# Mutating a nanobody against a DUF3263 domain

The target is a DUF3263 domain-containing protein from an Acidimicrobiaceae bacterium. Its binding site is mostly helical, with a short loop, and mixes aromatic and aliphatic side chains with several arginines.

Target sequence: MGRLTGHTRCVALSKMEMSLIEFERTWWADDQPKDSAIADQFSLTTAEYYEQLHALIDSDEALEHDPLVVRRLRRMRDRRRRERFGEIADSSGS

Starting nanobody, 120 residues: DVQLVESGGGLVQAGGSLGLSCAASGTISEDYAAGWYRQAPGKQREMVATSEDPDTIYYADSAKGRFTISRDNAKNTVYLQMNSLKPEDTAVYYCNYKDMPSIEDYYNYWGQGTQVTVSS

Here is the predicted structure of the unmutated complex.
């Protein structure tokens, strides 16, 4: 009985969470508006999608899974902080 | 207000080479994806090659091994080197920039397109 058990931390992302990261890694390469692709792939509204994405990118498991995508997403979030979201909600693009 | 300045394109014989470039002017964030798409007569527009940074690059299967995308982030310029051209590569080639200043917002810019014609 020579192996560790129990408390070794693993990257334990759900299947949905892994799919969100994969989508963020690849969506920009397709010729499809992002919100249409979100609806097609996840059956989520844009708002539901981003609520889940914001929660996901704060996790250590997500960072370990795909450091480049998660660091990019954190940078993009931190850059804006959505200072203008309350006054320009209708200006979000396609 | 980003403006794209494309150069390249033209007529080339099969087996030949051609280089495209596209520079974005105006304000663009540090996070953008840029690349090339093409549309042949009677077909849907398709991705050819795209880049988020030097290490995050995607090629269509039809382009792999023949085309090379590169970018100069200091100049906000993306290039497509096309080698071993085939008549099937004949299309209008469009540069595309997806500027991503935030997680939820992106701005999609397209060039006017440049004709690439590969004669047999």
């Amino acid at each position: 009985m020579g192996r560790l058990t129990g408390h070794t931390r693993c990257v334990a992302l759900s299947k949905m969470e892994m799919s969100l990261i994969e989508f963020e890694r690849t969506w920009w390469a397709d010729d499809q508006p992002k919100d249409s692709a979100i609806a097609d792939q996840f059956s989520l509204t844009t708002a539901e999608y981003y609520e889940q994405l914001h929660a996901l990118i704060d996790s250590d498991e997500a960072l370990e899974h795909d450091p480049l995508v998660v660091r990019r997403l954190r940078r993009m979030r931190d850059r804006r902080r959505r200072e203008r979201f309350g006054e320009i909600a209708d200006s979000s693009g396609s | 207000d980003v403006q794209l300045v494309e150069s390249g394109g033209g007529l080339v014989q099969a087996g030949g080479s051609l280089g495209l470039s596209c520079a974005a002017s105006g304000t663009i964030s540090e996070d953008y994806a840029a690349g090339w798409y093409r549309q042949a007569p009677g077909k849907q527009r398709e991705m050819v090659a795209t880049s988020e940074d030097p290490d995050t690059i995607y090629y269509a299967d039809s382009a792999k091994g023949r085309f090379t995308i590169s970018r100069d982030n200091a100049k906000n310029t993306v290039y497509l080197q096309m080698n071993s051209l085939k008549p099937e590569d004949t299309a209008v080639y469009y540069c595309n920039y997806k500027d991503m200043p935030s997680i939820e917002d992106y701005y999609n810019y397209w060039g006017q397109g440049t004709q690439v014609t590969v004669s047999s």

Every structure and outcome here is computed, so stronger or weaker binding is a prediction from a modeled interface and has not been measured. Numbering is sequential along each chain and follows no antibody scheme.

In the starting model, the binder's CDR2 gathers around target W28, CDR1 pairs its acids with target R75 and R79, and CDR3 stretches from target W27 to Y50 and H54. Each design is one mutation of the incumbent, the best design so far, and is compared with it.

## T56N

T56N ranks higher and becomes the incumbent. This CDR2 position rests against target W28 both as threonine and as asparagine. The amide may sit more comfortably beside the indole than a branched side chain does, but the unchanged contacts do not explain the gain.

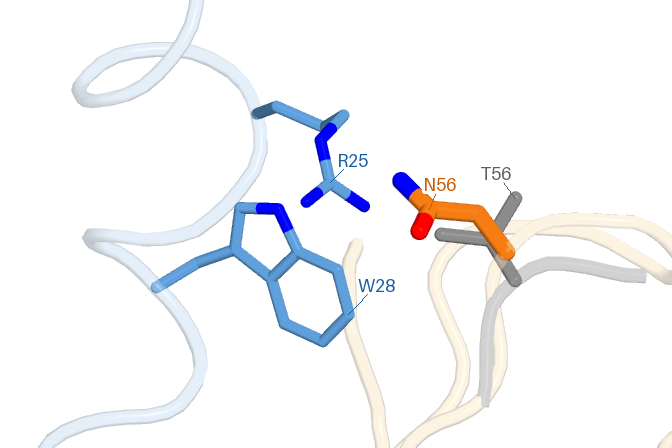
T56N near target R25 and W28, with the old side chain gray, the new one orange and target residues blue. Throughout, dashed lines are the polar contacts of just the one model drawn; the discussion ignores those that don't recur across predictions.

## Y106E

With Y106E, predicted binding is much weaker. The CDR3 tyrosine lies against target W27 and K34 and hydrogen-bonds to the K34 backbone, while the glutamate variant cannot be placed reliably. A negative charge near a lysine is apparently no substitute for the ring's broad surface and its hydroxyl.

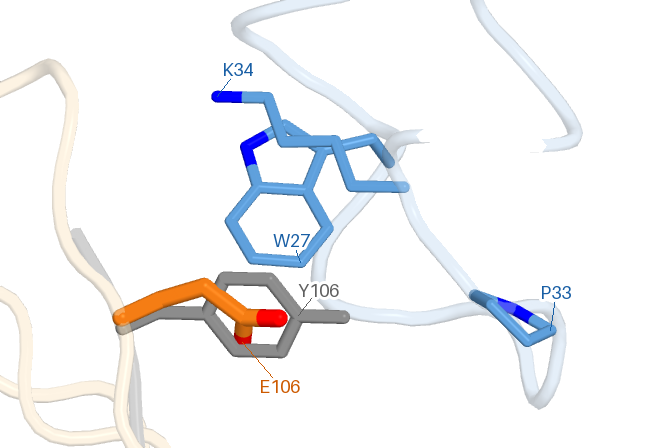
Y106E with target W27, P33 and K34.

## S51D

S51D ranks far lower. Serine and aspartate alike only graze target W28 from this CDR2 position, but the neighbors shift: binder N56 leaves W28, and binder Y58 gains contact with target R25. The carboxylate may be unsettling the loop without finding a partner of its own.

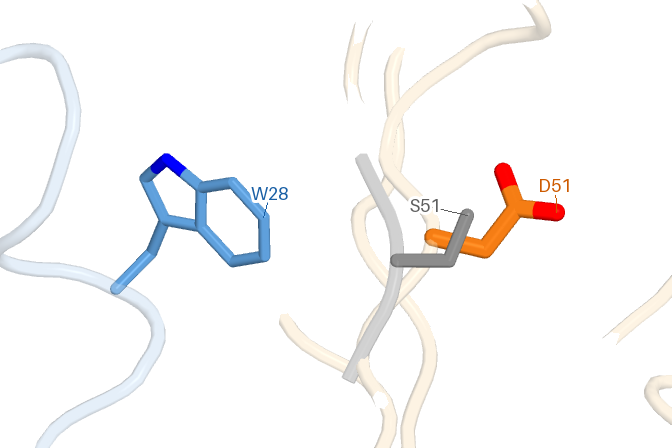
S51D beside target W28.

## Y58F

Predicted binding is stronger with Y58F, which joins N56 in the incumbent. The CDR2 tyrosine hydrogen-bonds to target R25 and leans on W28. Phenylalanine gives up that bond, keeps W28 and adds contact with target T26 and A29. Without the hydroxyl, the ring seems free to settle more closely, which may be worth more than an exposed hydrogen bond.

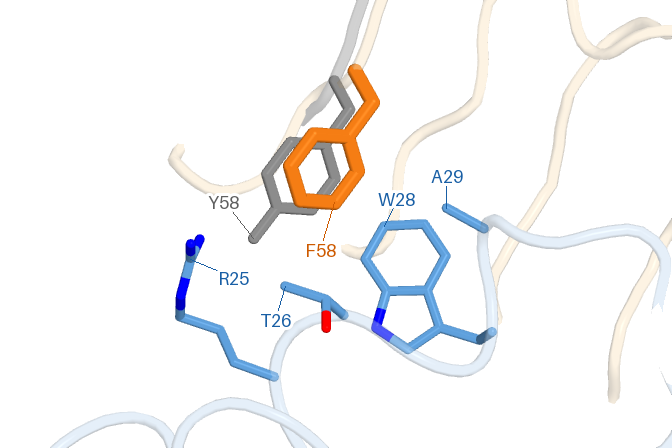
Y58F with target R25, T26, W28 and A29.

## D31L

D31L ranks much lower. The binder's CDR1 aspartate forms salt bridges with target R75 and R79 and touches M76, whereas the leucine variant yields no trustworthy complex. Leucine could suit the methionine but cannot balance the arginines, so the charge is probably what matters here.

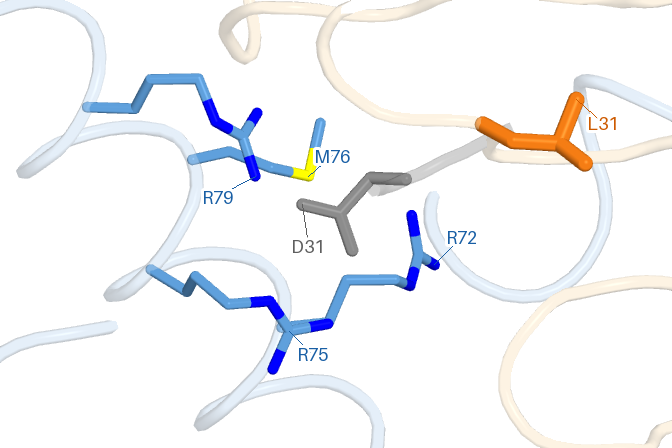
D31L, laid onto the earlier design's pose, with target R72, R75, M76 and R79.

## P101L

P101L leaves the ranking essentially unchanged and is not kept. This CDR3 residue hydrogen-bonds to target R79 through its backbone, which leucine does just as proline does. Binder M100 picks up contact with target W28, to no evident benefit.

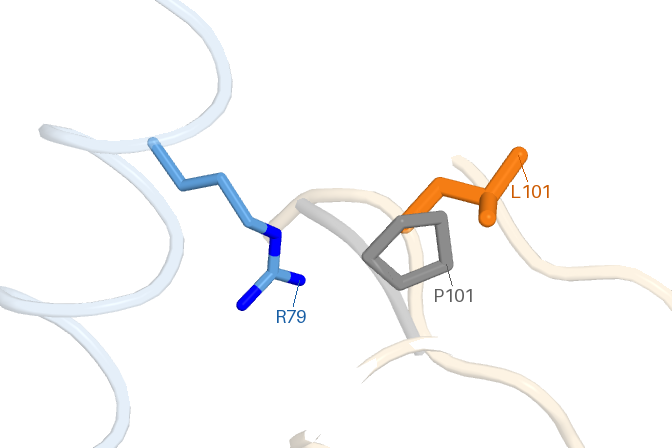
P101L beside target R79.

## M100L

Predicted binding holds about level with M100L, so the incumbent keeps methionine. Either side chain at this CDR3 position covers target W27, and the backbone hydrogen bond to target R79 persists. The two similarly sized hydrophobic residues appear interchangeable.

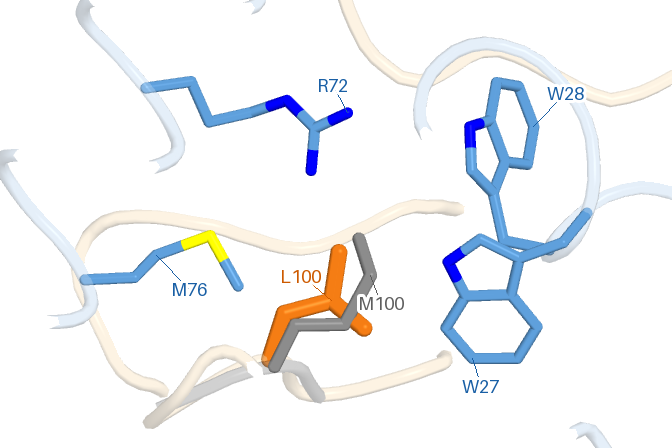
M100L among target W27, W28, R72 and M76.

## S102D

S102D ranks lower. The CDR3 serine sits against target R80, and aspartate keeps that contact while adding a salt bridge to it. The contacts alone do not account for the decline. One possibility is that stripping water from the carboxylate costs more than the ion pair returns.

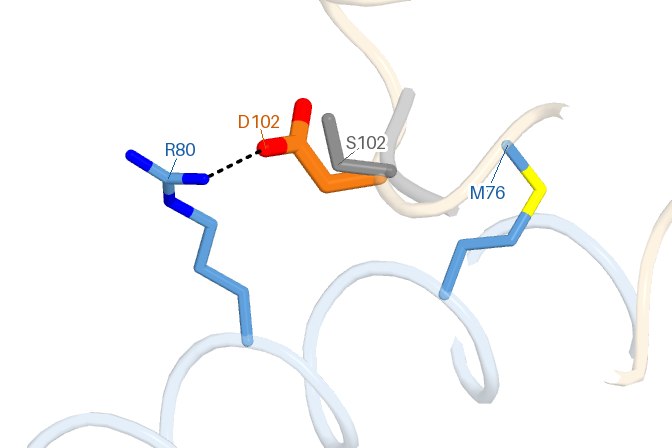
S102D with target M76 and R80.

## S29R

S29R gives weaker predicted binding. In CDR1, serine just brushes target R79. Arginine reaches target E83 for a salt bridge, but also presses its positive charge against R79. Meanwhile binder D31 loses target M76, and binder I103 loses target R77. Repulsion, added bulk or both may outweigh the new pairing.

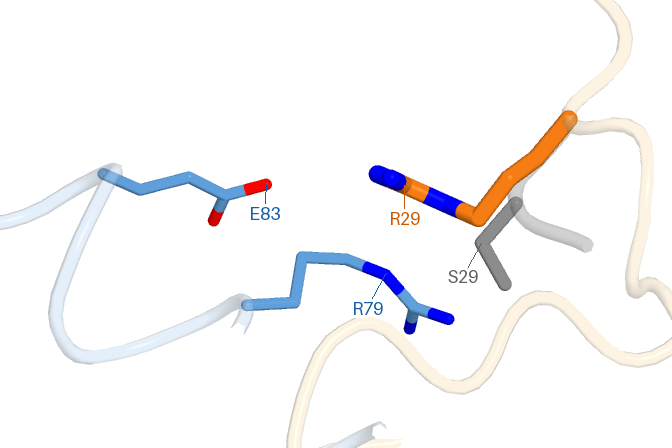
S29R with target R79 and E83.

## A33V

The A33V design ranks far below the incumbent. Both residues touch target W28 from CDR1, but with valine the binder's framework Y37 loses its hydrogen bond to the target A29 backbone and its contact with target D31. Binder N56 also comes away from W28. The extra methyl groups probably wedge open a tight fit.

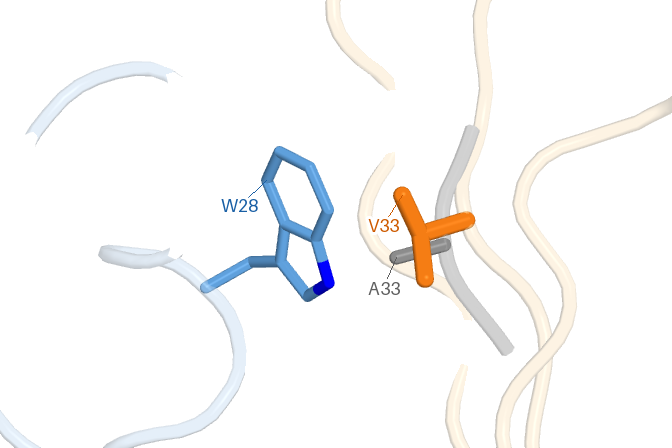
A33V against target W28.

## I103Y

Predicted binding is far weaker with I103Y. In the incumbent, this CDR3 isoleucine nestles among target Y50, H54, L73 and R77, and its backbone hydrogen-bonds to target K34. No dependable binding mode emerges for tyrosine, whose long, rigid, polar-tipped side chain may not fit the hollow.

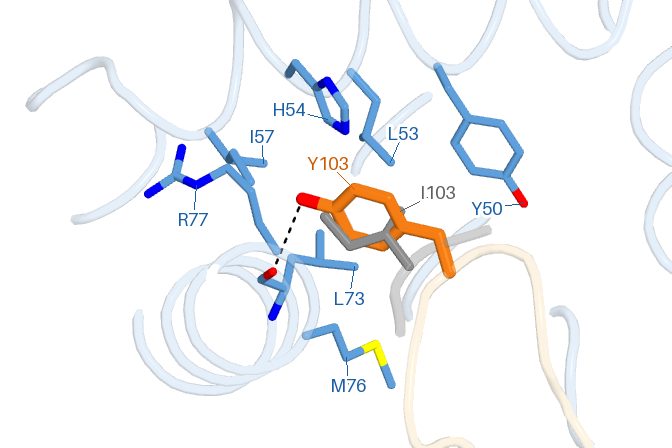
I103Y among target Y50, L53, H54, L73, M76 and R77.

## Y106G

Y106G ranks much lower, and the model cannot settle on a placement. Glycine removes the side chain that meets target W27 and K34, and it may loosen CDR3 too. Since glutamate fares similarly, the likely common cause is loss of the tyrosine, more than any harm from an added charge.

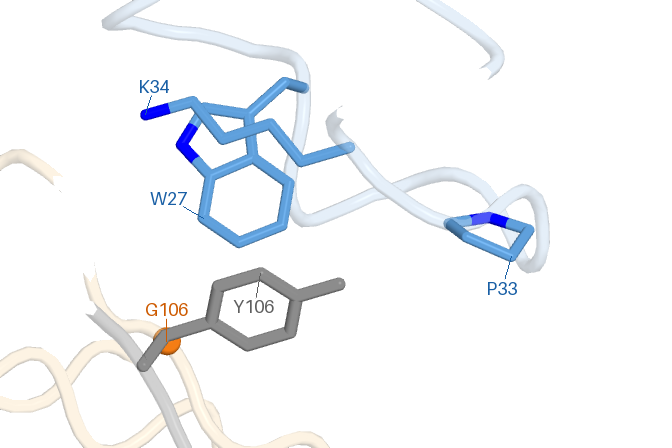
Y106G with target W27, P33 and K34.

## I103S

With I103S, predicted binding is again far weaker and the docked arrangement is uncertain. Serine is too short and polar to replace isoleucine's contacts with target Y50, H54, L73 and R77. Read alongside I103Y, this suggests a hollow that needs filling with a nonpolar side chain of matching shape.

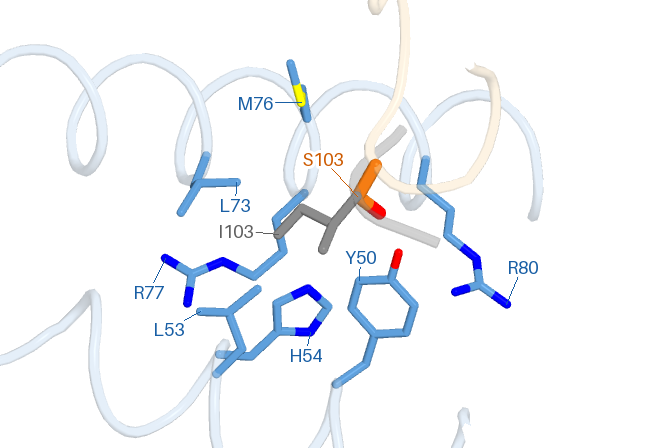
I103S among target Y50, H54, L73, M76, R77 and R80.

## S29Y

S29Y falls far lower in the ranking. The binder's serine makes only marginal contact with target R79, yet tyrosine leaves the complex without a credible model. Neutral tyrosine does badly as well as charged arginine, so limited room or a disturbed CDR1 explains the two better than repulsion alone.

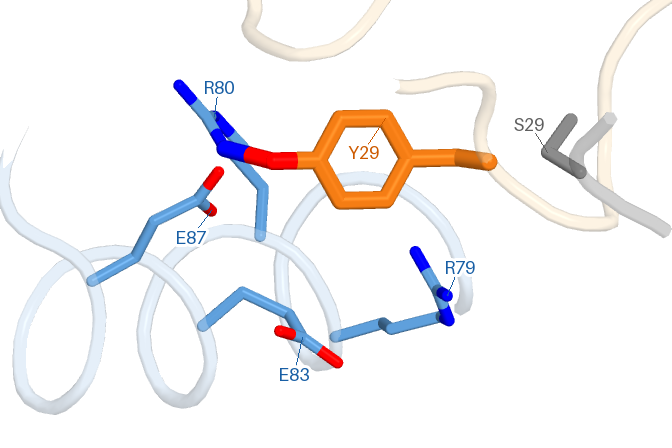
S29Y near target R79, R80, E83 and E87.

## T50W

T50W makes predicted binding much weaker. Tryptophan retains the CDR2 threonine's contacts with target W28 and A29, but binder N56 loses W28 and binder F58 loses A29. As with A33V, a larger side chain at a close contact appears to push its neighbors off the target.

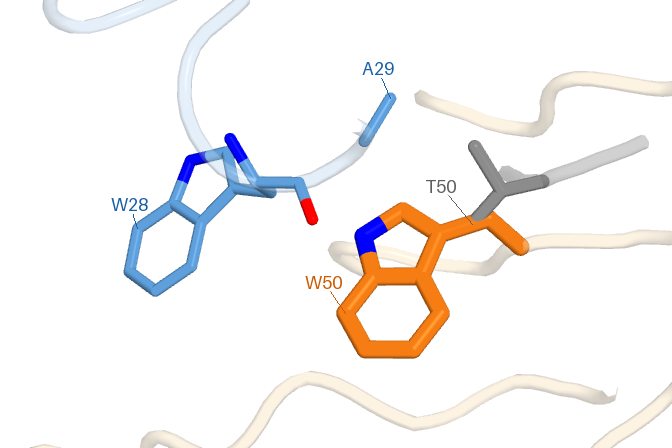
T50W against target W28 and A29.

## E52L

E52L ranks higher and is carried forward. The CDR2 glutamate touches target W28 and R72 and forms a salt bridge with R72. Leucine keeps touching both without the bridge, while binder D55 gains contact with target L68 and binder M100 with W28. A nonpolar side chain plausibly suits the indole and the arginine's aliphatic stem better than a partly buried charge does.

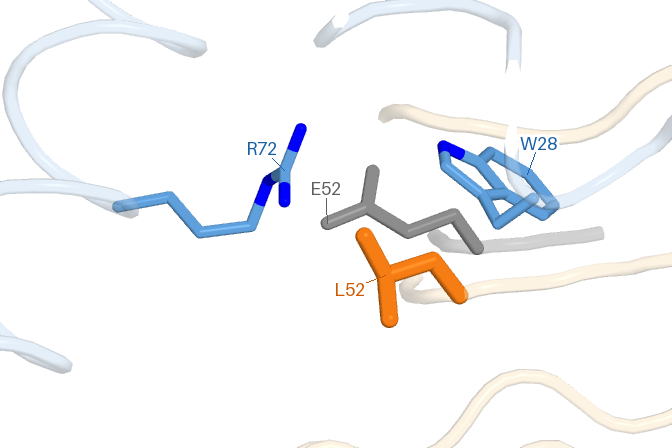
E52L with target W28 and R72.

## P101L with L52 in place

On this incumbent, P101L again ranks about the same, and proline stays. The backbone hydrogen bond to target R79 is present with either residue, which supports the view that this CDR3 position contributes mainly through its main chain.

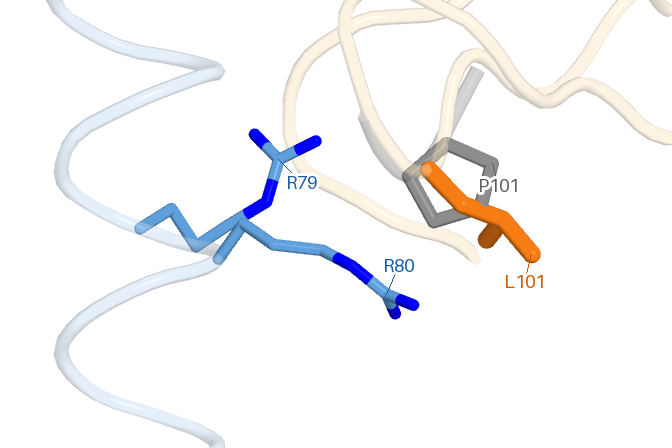
P101L near target R79 and R80.

## The resulting design

The best design overall is E52L/T56N/Y58F, with all three mutations in CDR2. It ranks far higher than the starting nanobody, and its interface is modeled with confidence.

Final sequence: DVQLVESGGGLVQAGGSLGLSCAASGTISEDYAAGWYRQAPGKQREMVATSLDPDNIFYADSAKGRFTISRDNAKNTVYLQMNSLKPEDTAVYYCNYKDMPSIEDYYNYWGQGTQVTVSS

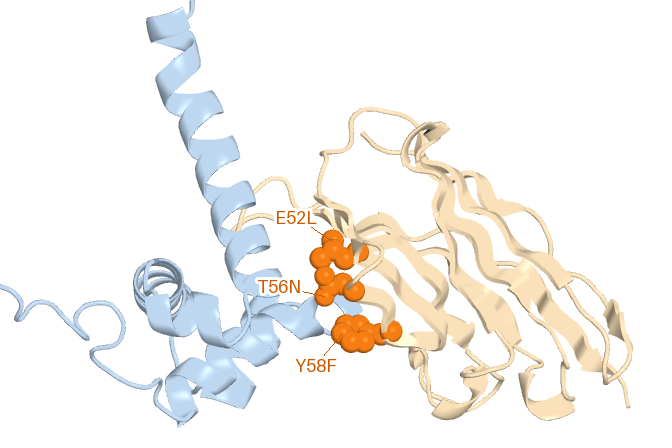
The whole final complex, with the target pale blue, the binder pale orange and the side chains that differ from the start as orange spheres.

## What this target wants from a binder

The predictions favor a close, largely nonpolar fit around target W28. On the binder, that means leucine at 52, phenylalanine at 58 and asparagine at 56, with small residues retained at A33, T50 and S51. Binder K98 and framework Y37 hydrogen-bond to the target backbone in this region, though neither is tested by mutation.

Elsewhere, the models favor keeping an acid at binder 31 for target R75 and R79, isoleucine at 103 for the hollow around target Y50, H54 and L73, and tyrosine at 106 for target W27 and K34. Binder positions 100 and 101 accept leucine with their backbone bonds to R79 intact.

The changes to avoid are extra bulk at binder 29, 33 and 50, and aspartate at 51 or 102. An added salt bridge does not ensure stronger predicted binding: both designs that introduce one rank lower, while trading polar bonds for nonpolar contact beside target W28 ranks higher at both 52 and 58.